A phenylalanine flanked by two aspartates sits in a loop of the co-chaperone DjlA N-terminal domain-containing protein, the target here. That loop, the neighboring helices and both ends of the chain form the site facing a nanobody binder.

The target sequence, possibly one domain of the protein, is: MALWDRIKESAQAMQSQLEAKKNDLKSGAFRDASMAMCALVAAADGNIDPEERRKVAQLIATNEVLQNFPADDLRARFEANCDKLTADFDFGKVSILQEVAKAKKKPAEARAVIQIGIVIGGADGDFDKDEQAVVREACYTLGLPPHEFDL

The starting nanobody is: QVQLQESGGGLVQAGGSLRLSCTTSGFTFSSYILSWFRQAPGEEREFVGAILGSDDATDYADSVKGRFTISRDNAKNTFYLQMNSLKTEDTAVYYCAAGGMYSKHYYKAEKYDYWGQGTQVTVSS

Computed backbone of the complex, before any changes:
């Protein structure tokens, strides 16, 4: 199997696992943590350009699990998180990781937040090391070993 | 304390073979892309090839395809570069590296988190 095809399969498996748990992923804690995760990935290099925002908008519009929530609400939460990161990345990152931590109490929600991060970062195969590093940091925040997600 | 350590470098005649080893510790081997790079004097590091830590999926630079083979032994936390039909152009310092699995740009040195110190391979005519 070609190396790139195997990498894509790992990312696709994360989406499939999310969809299998769709009906268990409806809490406000999961909603908030997921939009925090999206903001961390979008801002991983310290900037949020229009393409990163468009990737998240596309995810909100098309992802079956995120369709558990009103799309306008998700976009508003994502943008509020982005504002904190843009205002002061280092201080804002602490705040956004606290939002991610909201999903820690329920292991299924915690795992799903990480899977959202991998799906948004790897959607077009451009999941770079800065983006992977913030998802790995979210793993530690949620008490999850990164290797469970091929991170 | 992530560590990568190359071994097996040396002097070899053109047409000959050499096997490099990279012994690793301090990370979960199966979660990474494992690669070899090389650097000739005055040049940038050049991608040689990569293998996933979790399976046998590989890719190679065109200049080494058919001559070099990467393999792994997860029980020993070691991966290898088998170099056959060596040419004088293969003379370089060879580095092993490990980086995150989800990167389609695994041929770029800046995508790798961890590096060995390098081992010299010299191919004489």
């Amino acid at each position: 199997m070609a190396l790139w095809d195997r990498i894509k399969e790992s990312a696709q498996a994360m989406q499939s696992q999310l969809e299998a748990k769709k009906n268990d992923l409806k809490s406000g804690a999961f909603r908030d943590a997921s939009m925090a995760m999206c903001a961390l990935v979008a801002a991983a290099d310290g900037n949020i350009d229009p393409e990163e925002r468009r990737k998240v908008a596309q995810l909100i519009a098309t992802n079956e699990v995120l369709q558990n929530f009103p799309a306008d609400d998700l976009r508003a939460r994502f943008e509020a998180n982005c504002d904190k990161l843009t205002a002061d990345f280092d201080f804002g990152k602490v705040s956004i990781l606290q939002e991610v931590a909201k999903a820690k109490k329920k292991p299924a929600e915690a795992r799903a937040v990480i899977q959202i991060g991998i799906v948004i970062g790897g959607a077009d195969g451009d999941f770079d090391k800065d983006e992977q590093a913030v998802v790995r940091e979210a793993c530690y925040t949620l008490g999850l070993p990164p290797h469970e997600f091929d991170l | 304390q992530v560590q990568l350590q190359e071994s097996g470098g040396g002097l070899v005649q053109a047409g000959g073979s050499l096997r490099l080893s990279c012994t690793t510790s301090g990370f979960t081997f199966s979660s990474y892309i494992l690669s070899w790079f090389r650097q000739a004097p005055g040049e940038e590091r050049e991608f040689v090839g990569a293998i996933l830590g979790s399976d046998d999926a590989t890719d190679y630079a065109d200049s080494v395809k058919g001559r070099f083979t990467i393999s792994r032994d997860n029980a020993k936390n070691t991966f290898y570069l088998q170099m056959n039909s060596l040419k004088t152009e293969d003379t370089a310092v060879y580095y092993c590296a490990a980086g995150g699995m989800y990167s389609k740009h695994y041929y770029k040195a800046e995508k790798y988190d961890y590096w060995g110190q390098g081992t010299q391979v010299t191919v004489s005519s």

Numbering runs sequentially along each chain, without an antibody scheme, and all mutations are in the binder. Every structure and outcome below comes from computational prediction, with no experiment behind it. Each variant is compared with the baseline, the best design so far.

The first variant, G100N, replaces a CDR3 glycine that just grazes target Q132. It ranks far worse, and the binder can no longer be placed reliably. The loop may need glycine's small size or backbone freedom, though no contacts are available to confirm this.

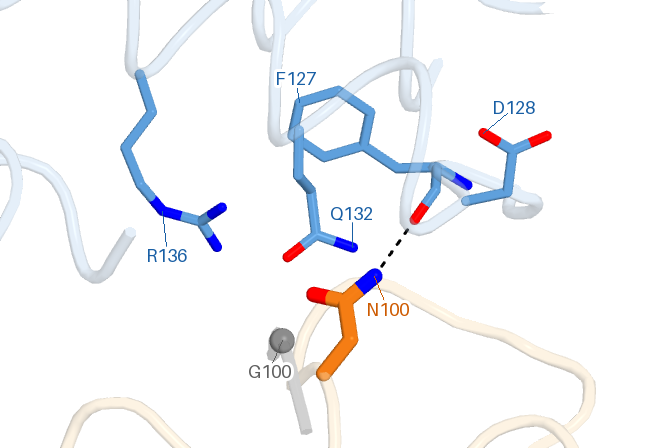
G100N near target F127, Q132 and R136, with the old side chain gray, the new one orange and target residues blue. Dashes in these pictures mark polar contacts in a single prediction; the text goes by what most predictions agree on, which may be fewer bonds.

Next, S31F is paired with Y102I. In CDR1, S31 rests against target D150. In CDR3, Y102 contacts target S10, A11, I118, F127 (the loop phenylalanine), D150 and L151, and hydrogen-bonds to S10 and the F149 backbone. The calculation strongly disfavors the pair and yields no dependable complex. Losing so well connected a tyrosine is a plausible cause, but this variant cannot separate the mutations.

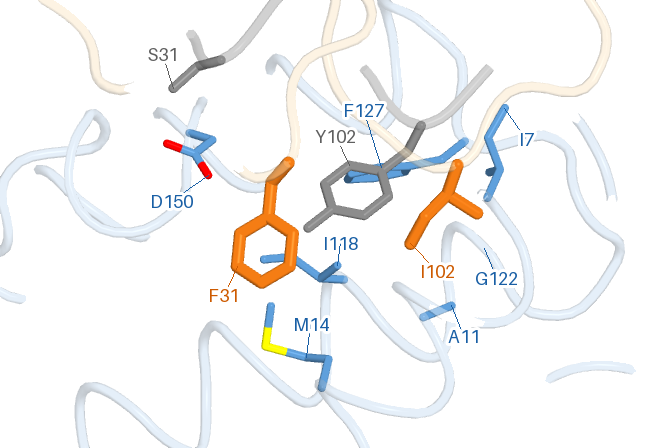
S31F and Y102I, with target A11, I118, F127 and D150.

S31Y changes only the serine beside target D150. This variant ranks worse, and its placement is uncertain. A bulky ring may fit poorly against the target's C-terminal end.

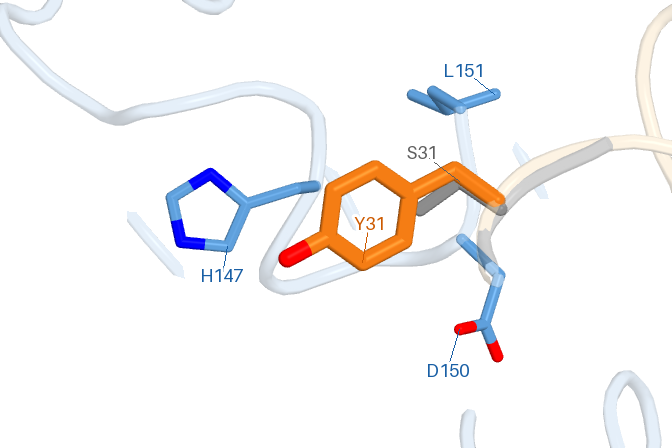
S31Y beside target H147, D150 and L151.

S31E and G100Q together replace the small residues next to target D150 and Q132. The variant underperforms badly in silico, again without a trustworthy structure. Glutamate could repel D150, and glutamine could disturb CDR3 as asparagine may have, but their shares are unknown.

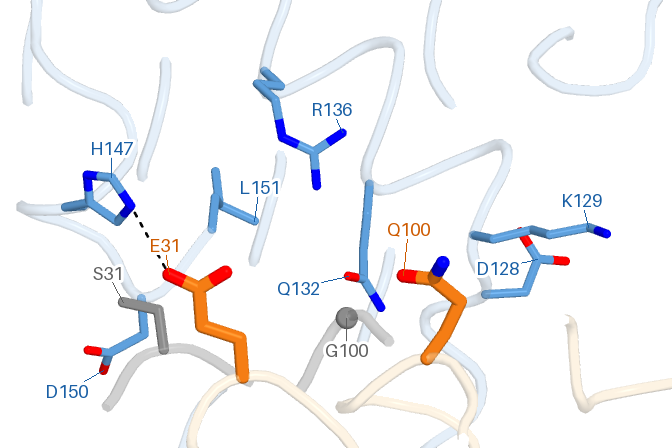
S31E and G100Q, with target Q132, R136 and D150.

In CDR2, A57Y enlarges an alanine lying against target L3 and R6. It is predicted to be harmless, with no real gain, so the baseline stays. The tyrosine keeps both contacts and reaches target M1, while binder L52 gains target I7 and binder Y102 loses its hydrogen bond to S10. This edge of the site seems to have room to spare.

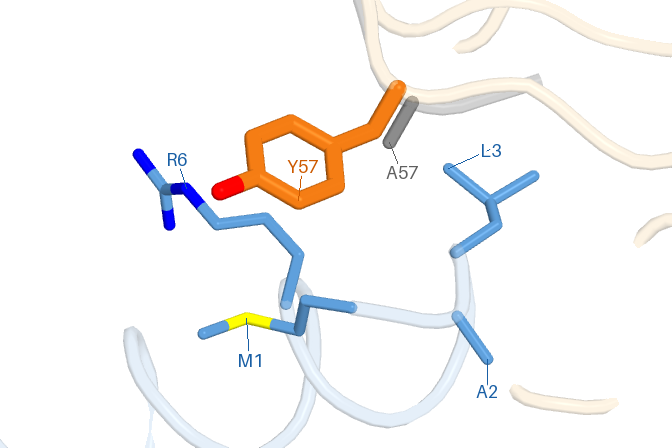
A57Y beside target M1, L3 and R6.

M101I puts a branched side chain in place of the CDR3 methionine touching target D150. The ranking hardly moves, and the mutation is not kept. Binder Y102 again loses its bond to target S10, but isoleucine still meets D150 and apparently does the methionine's job.

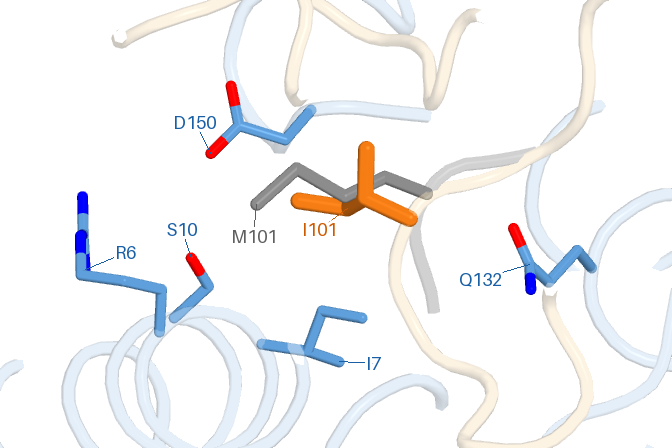
M101I among target S10, Q132 and D150.

E110S removes a CDR3 charge that has no lasting contact with the target. The calculation is indifferent, leaving the baseline unchanged. Serine only brushes target K129, suggesting a peripheral position.

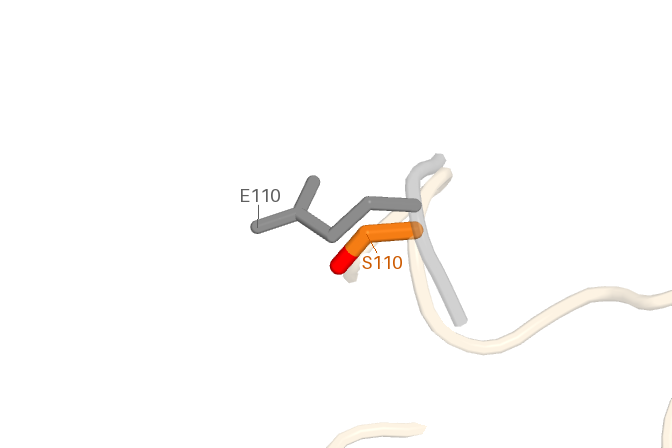
E110S, with no target residue near enough to draw.

Y102L replaces the tyrosine nestled among target A11, I118 and F127, this time as a single mutation. It ranks far worse, and no reliable arrangement emerges. Hydrophobicity alone seems insufficient here, since leucine lacks the ring's reach and its hydrogen-bonding group.

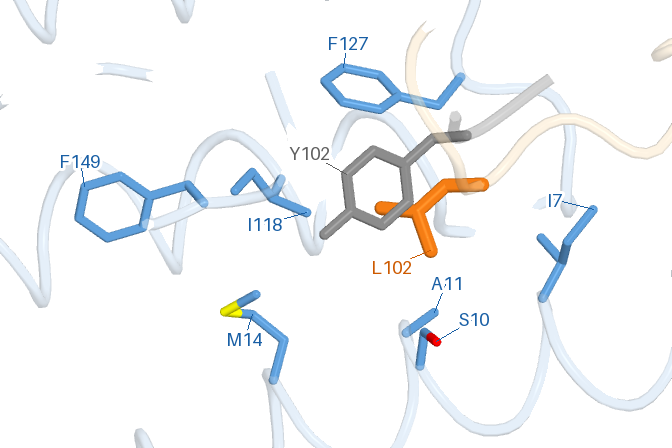
Y102L among target S10, A11, I118, F127 and F149.

Y32R and K111Q come together. Y32 in CDR1 has no persistent target contact, and K111 in CDR3 only skims target D128. The pair outperforms the start in silico and becomes the baseline. Q111 settles against D128 and hydrogen-bonds to the target K129 backbone, while R32 bonds to the target L151 backbone despite lying near the like-charged target R136. Binder D113 gains a salt bridge to R136, and binder Y102 loses its bond to S10. The new polar contacts may explain the gain, but neither mutation can be credited alone.

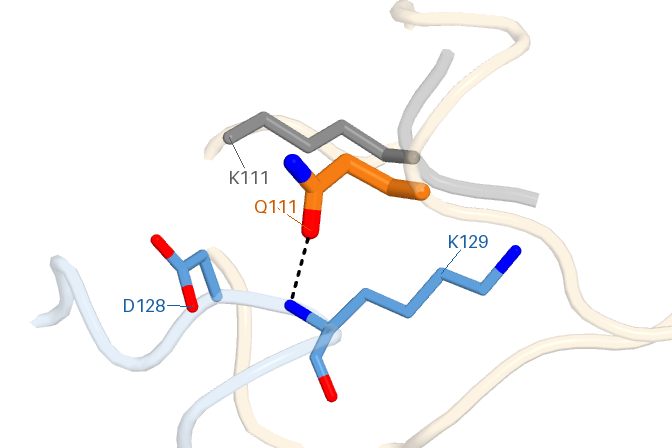
K111Q beside target D128 and K129.

M101R places a positive charge where methionine leans on target D150. The calculation favors it, and it is carried forward. Arginine keeps that contact and hydrogen-bonds to target S10, and the backbones of binder R101 and Y102 now both bond to target Q132. Binder I33 loosens from target I7, and binder K104 loses a backbone bond to target G125. A long, basic side chain plausibly suits this acidic neighborhood, although no salt bridge appears.

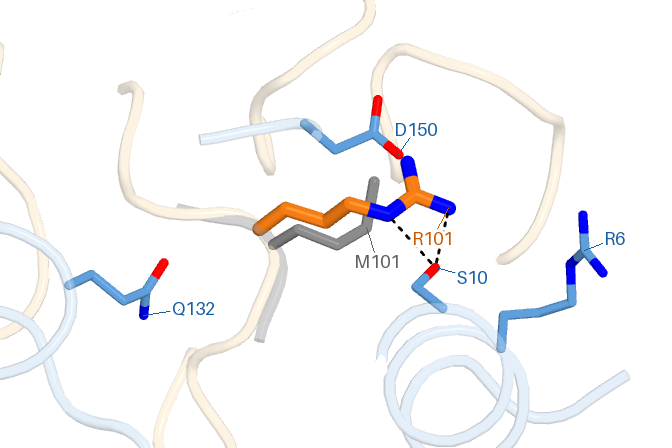
M101R among target R6, S10, Q132 and D150.

I33Y enlarges a CDR1 residue in light contact with target I7. It ranks worse. The tyrosine presses on target L3 and I7, and binder K104 gains bonds to the target's D124 to D126 stretch, yet binder R101 and Y106 lose packing against target S10 and I7, respectively. The ring may displace its neighbors, but the contacts do not clearly explain the decline.

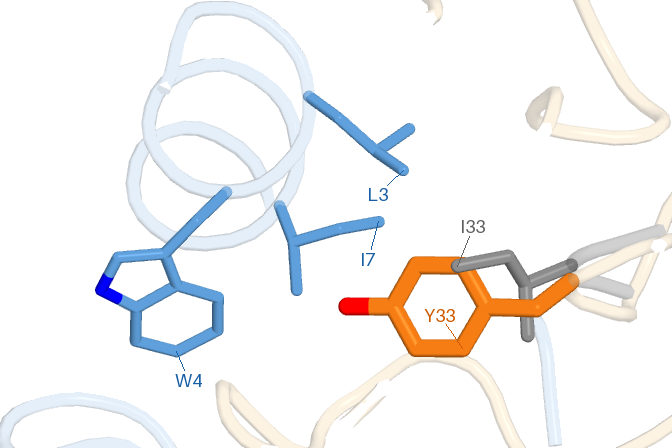
I33Y beside target L3, W4 and I7.

S103T adds a methyl group to a CDR3 serine that lightly touches target I7, F127 and Q132. It is predicted to be helpful and joins the baseline. Threonine hydrogen-bonds to the target G125 backbone, and neighboring K104 in the binder bonds to the backbones of target D124 and G125. The branched side chain may steady CDR3 in a shape that matches this loop.

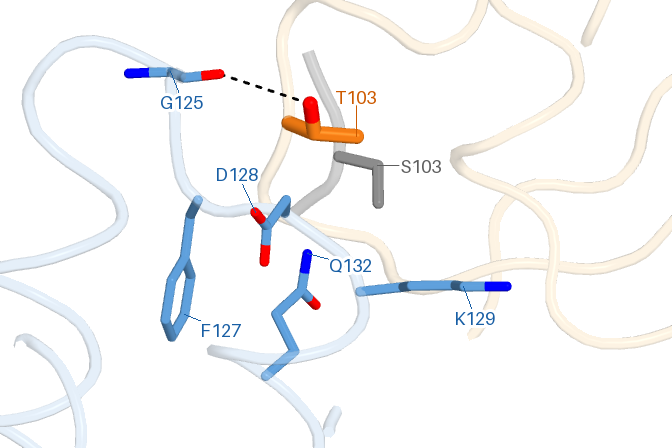
S103T near target G125, F127 and Q132.

R101G strips away the arginine side chain, which in this baseline lies against target D150 while its backbone bonds to target Q132. The variant ranks far worse. Glycine makes neither interaction and only grazes target I7 and Q132. Since methionine, isoleucine and arginine are all accepted, the position probably needs a substantial side chain to meet D150 and restrain the loop.

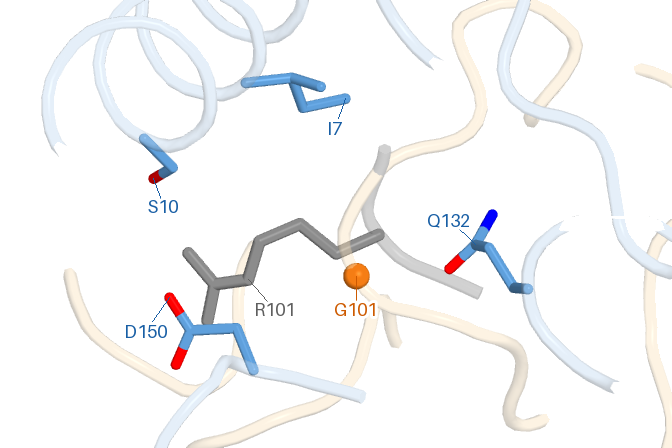
R101G among target I7, Q132 and D150.

Y102W puts a larger ring where tyrosine sits among target A11, I118 and F127. It ranks about level with the baseline and is not adopted. Tryptophan keeps the bonds to target Q132 and the F149 backbone, adds one to the D150 backbone and reaches I7 and M14, while binder A57 and Y106 lose contact with target L3 and I7, respectively. Set beside leucine, this suggests that the pocket accepts an aromatic side chain able to donate a hydrogen bond.

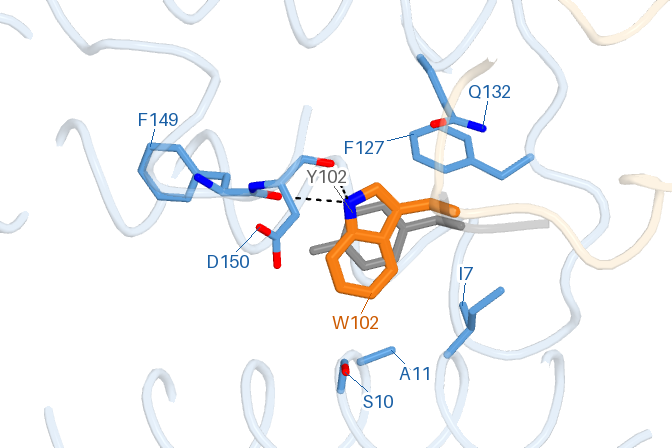
Y102W among target I7, A11, F127, F149 and D150.

D59Y replaces a CDR2 aspartate resting on target L3. The mutation is predicted to be very harmful, leaving the binder without a well-defined position. Tyrosine might seem a natural partner for leucine, but there may be too little room for it.

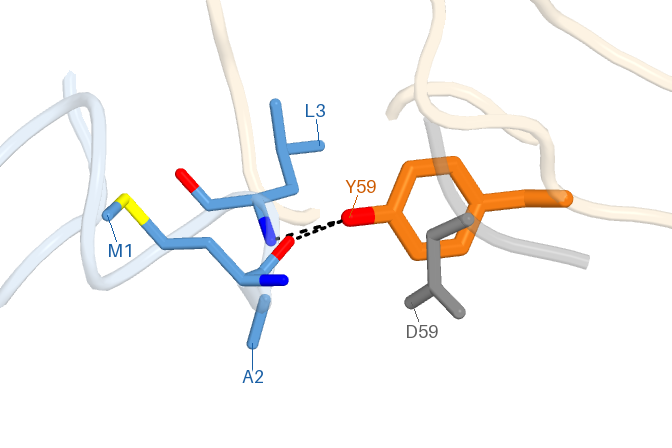
D59Y beside target M1, A2 and L3.

T103P and Y112F alter the threonine bonded to target G125 and a CDR3 tyrosine that skims target K129. Together they are strongly disfavored. F112 still only skims K129, but P103 makes no bond to G125. Binder K104 trades its bonds to target D124 and G125 for contacts with D126, and binder Y102 loses its backbone bond to target Q132. Proline, with neither a hydroxyl nor a backbone NH, is the likelier cause, though it is not tested alone.

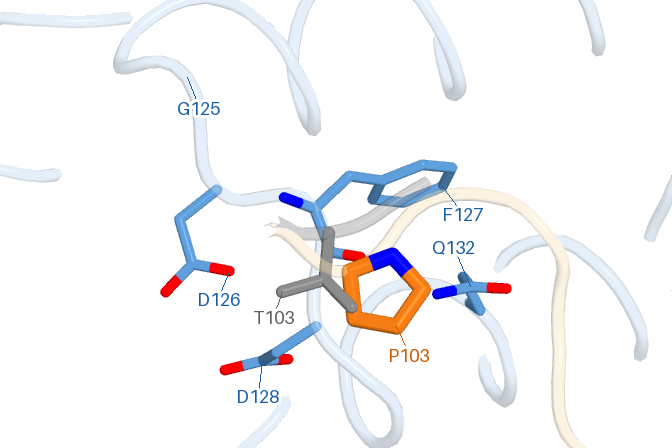
T103P near target G125, D126, F127 and Q132.

K104Q neutralizes the lysine that lies against target W4 and bonds to the D124 and G125 backbones. It underperforms the baseline in silico. Glutamine touches target W4, I7 and G125 but makes neither bond, and binder T103 switches its hydrogen bond from G125 to target Q132. Lysine's length and charge probably suit the acidic loop better.

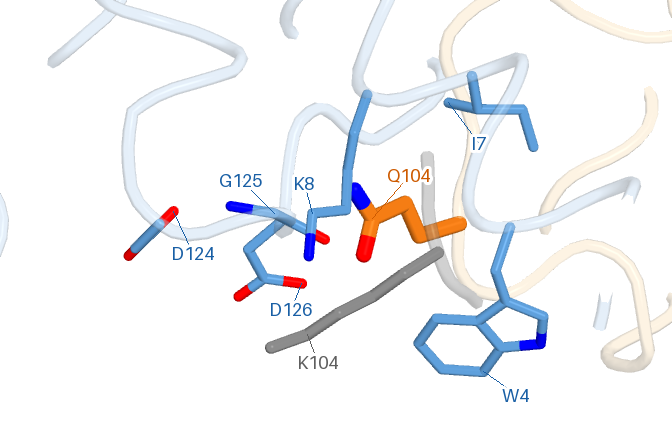
K104Q among target W4, I7, D124 and G125.

The best design overall carries Y32R, M101R, S103T and K111Q, and it ranks far better than the start, with a confidently predicted interface. Its sequence is: QVQLQESGGGLVQAGGSLRLSCTTSGFTFSSRILSWFRQAPGEEREFVGAILGSDDATDYADSVKGRFTISRDNAKNTFYLQMNSLKTEDTAVYYCAAGGRYTKHYYKAEQYDYWGQGTQVTVSS

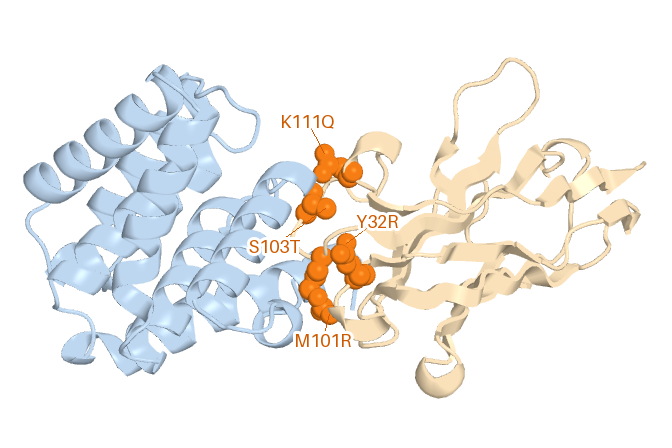
The final complex, with the target pale blue, the binder pale orange and the side chains that differ from the start as orange spheres.

Against this target, the predictions favor an interface carried by CDR3. They call for tyrosine or tryptophan at binder position 102, in the pocket by target F127, and a sizable side chain at 101, with arginine the best tried, against target D150. Threonine at 103 and lysine at 104 are preferred for bonding to the backbone of the target's acidic loop, and R32 with Q111 is favored as a pair. CDR2 covers target L3 and R6.

The predictions also favor keeping binder G100, and avoiding tyrosine at 31, 33 or 59, glycine at 101, an aliphatic residue at 102 and probably proline at 103. Added bulk alone earns little here, whereas every computed gain comes with new hydrogen bonds involving backbone atoms.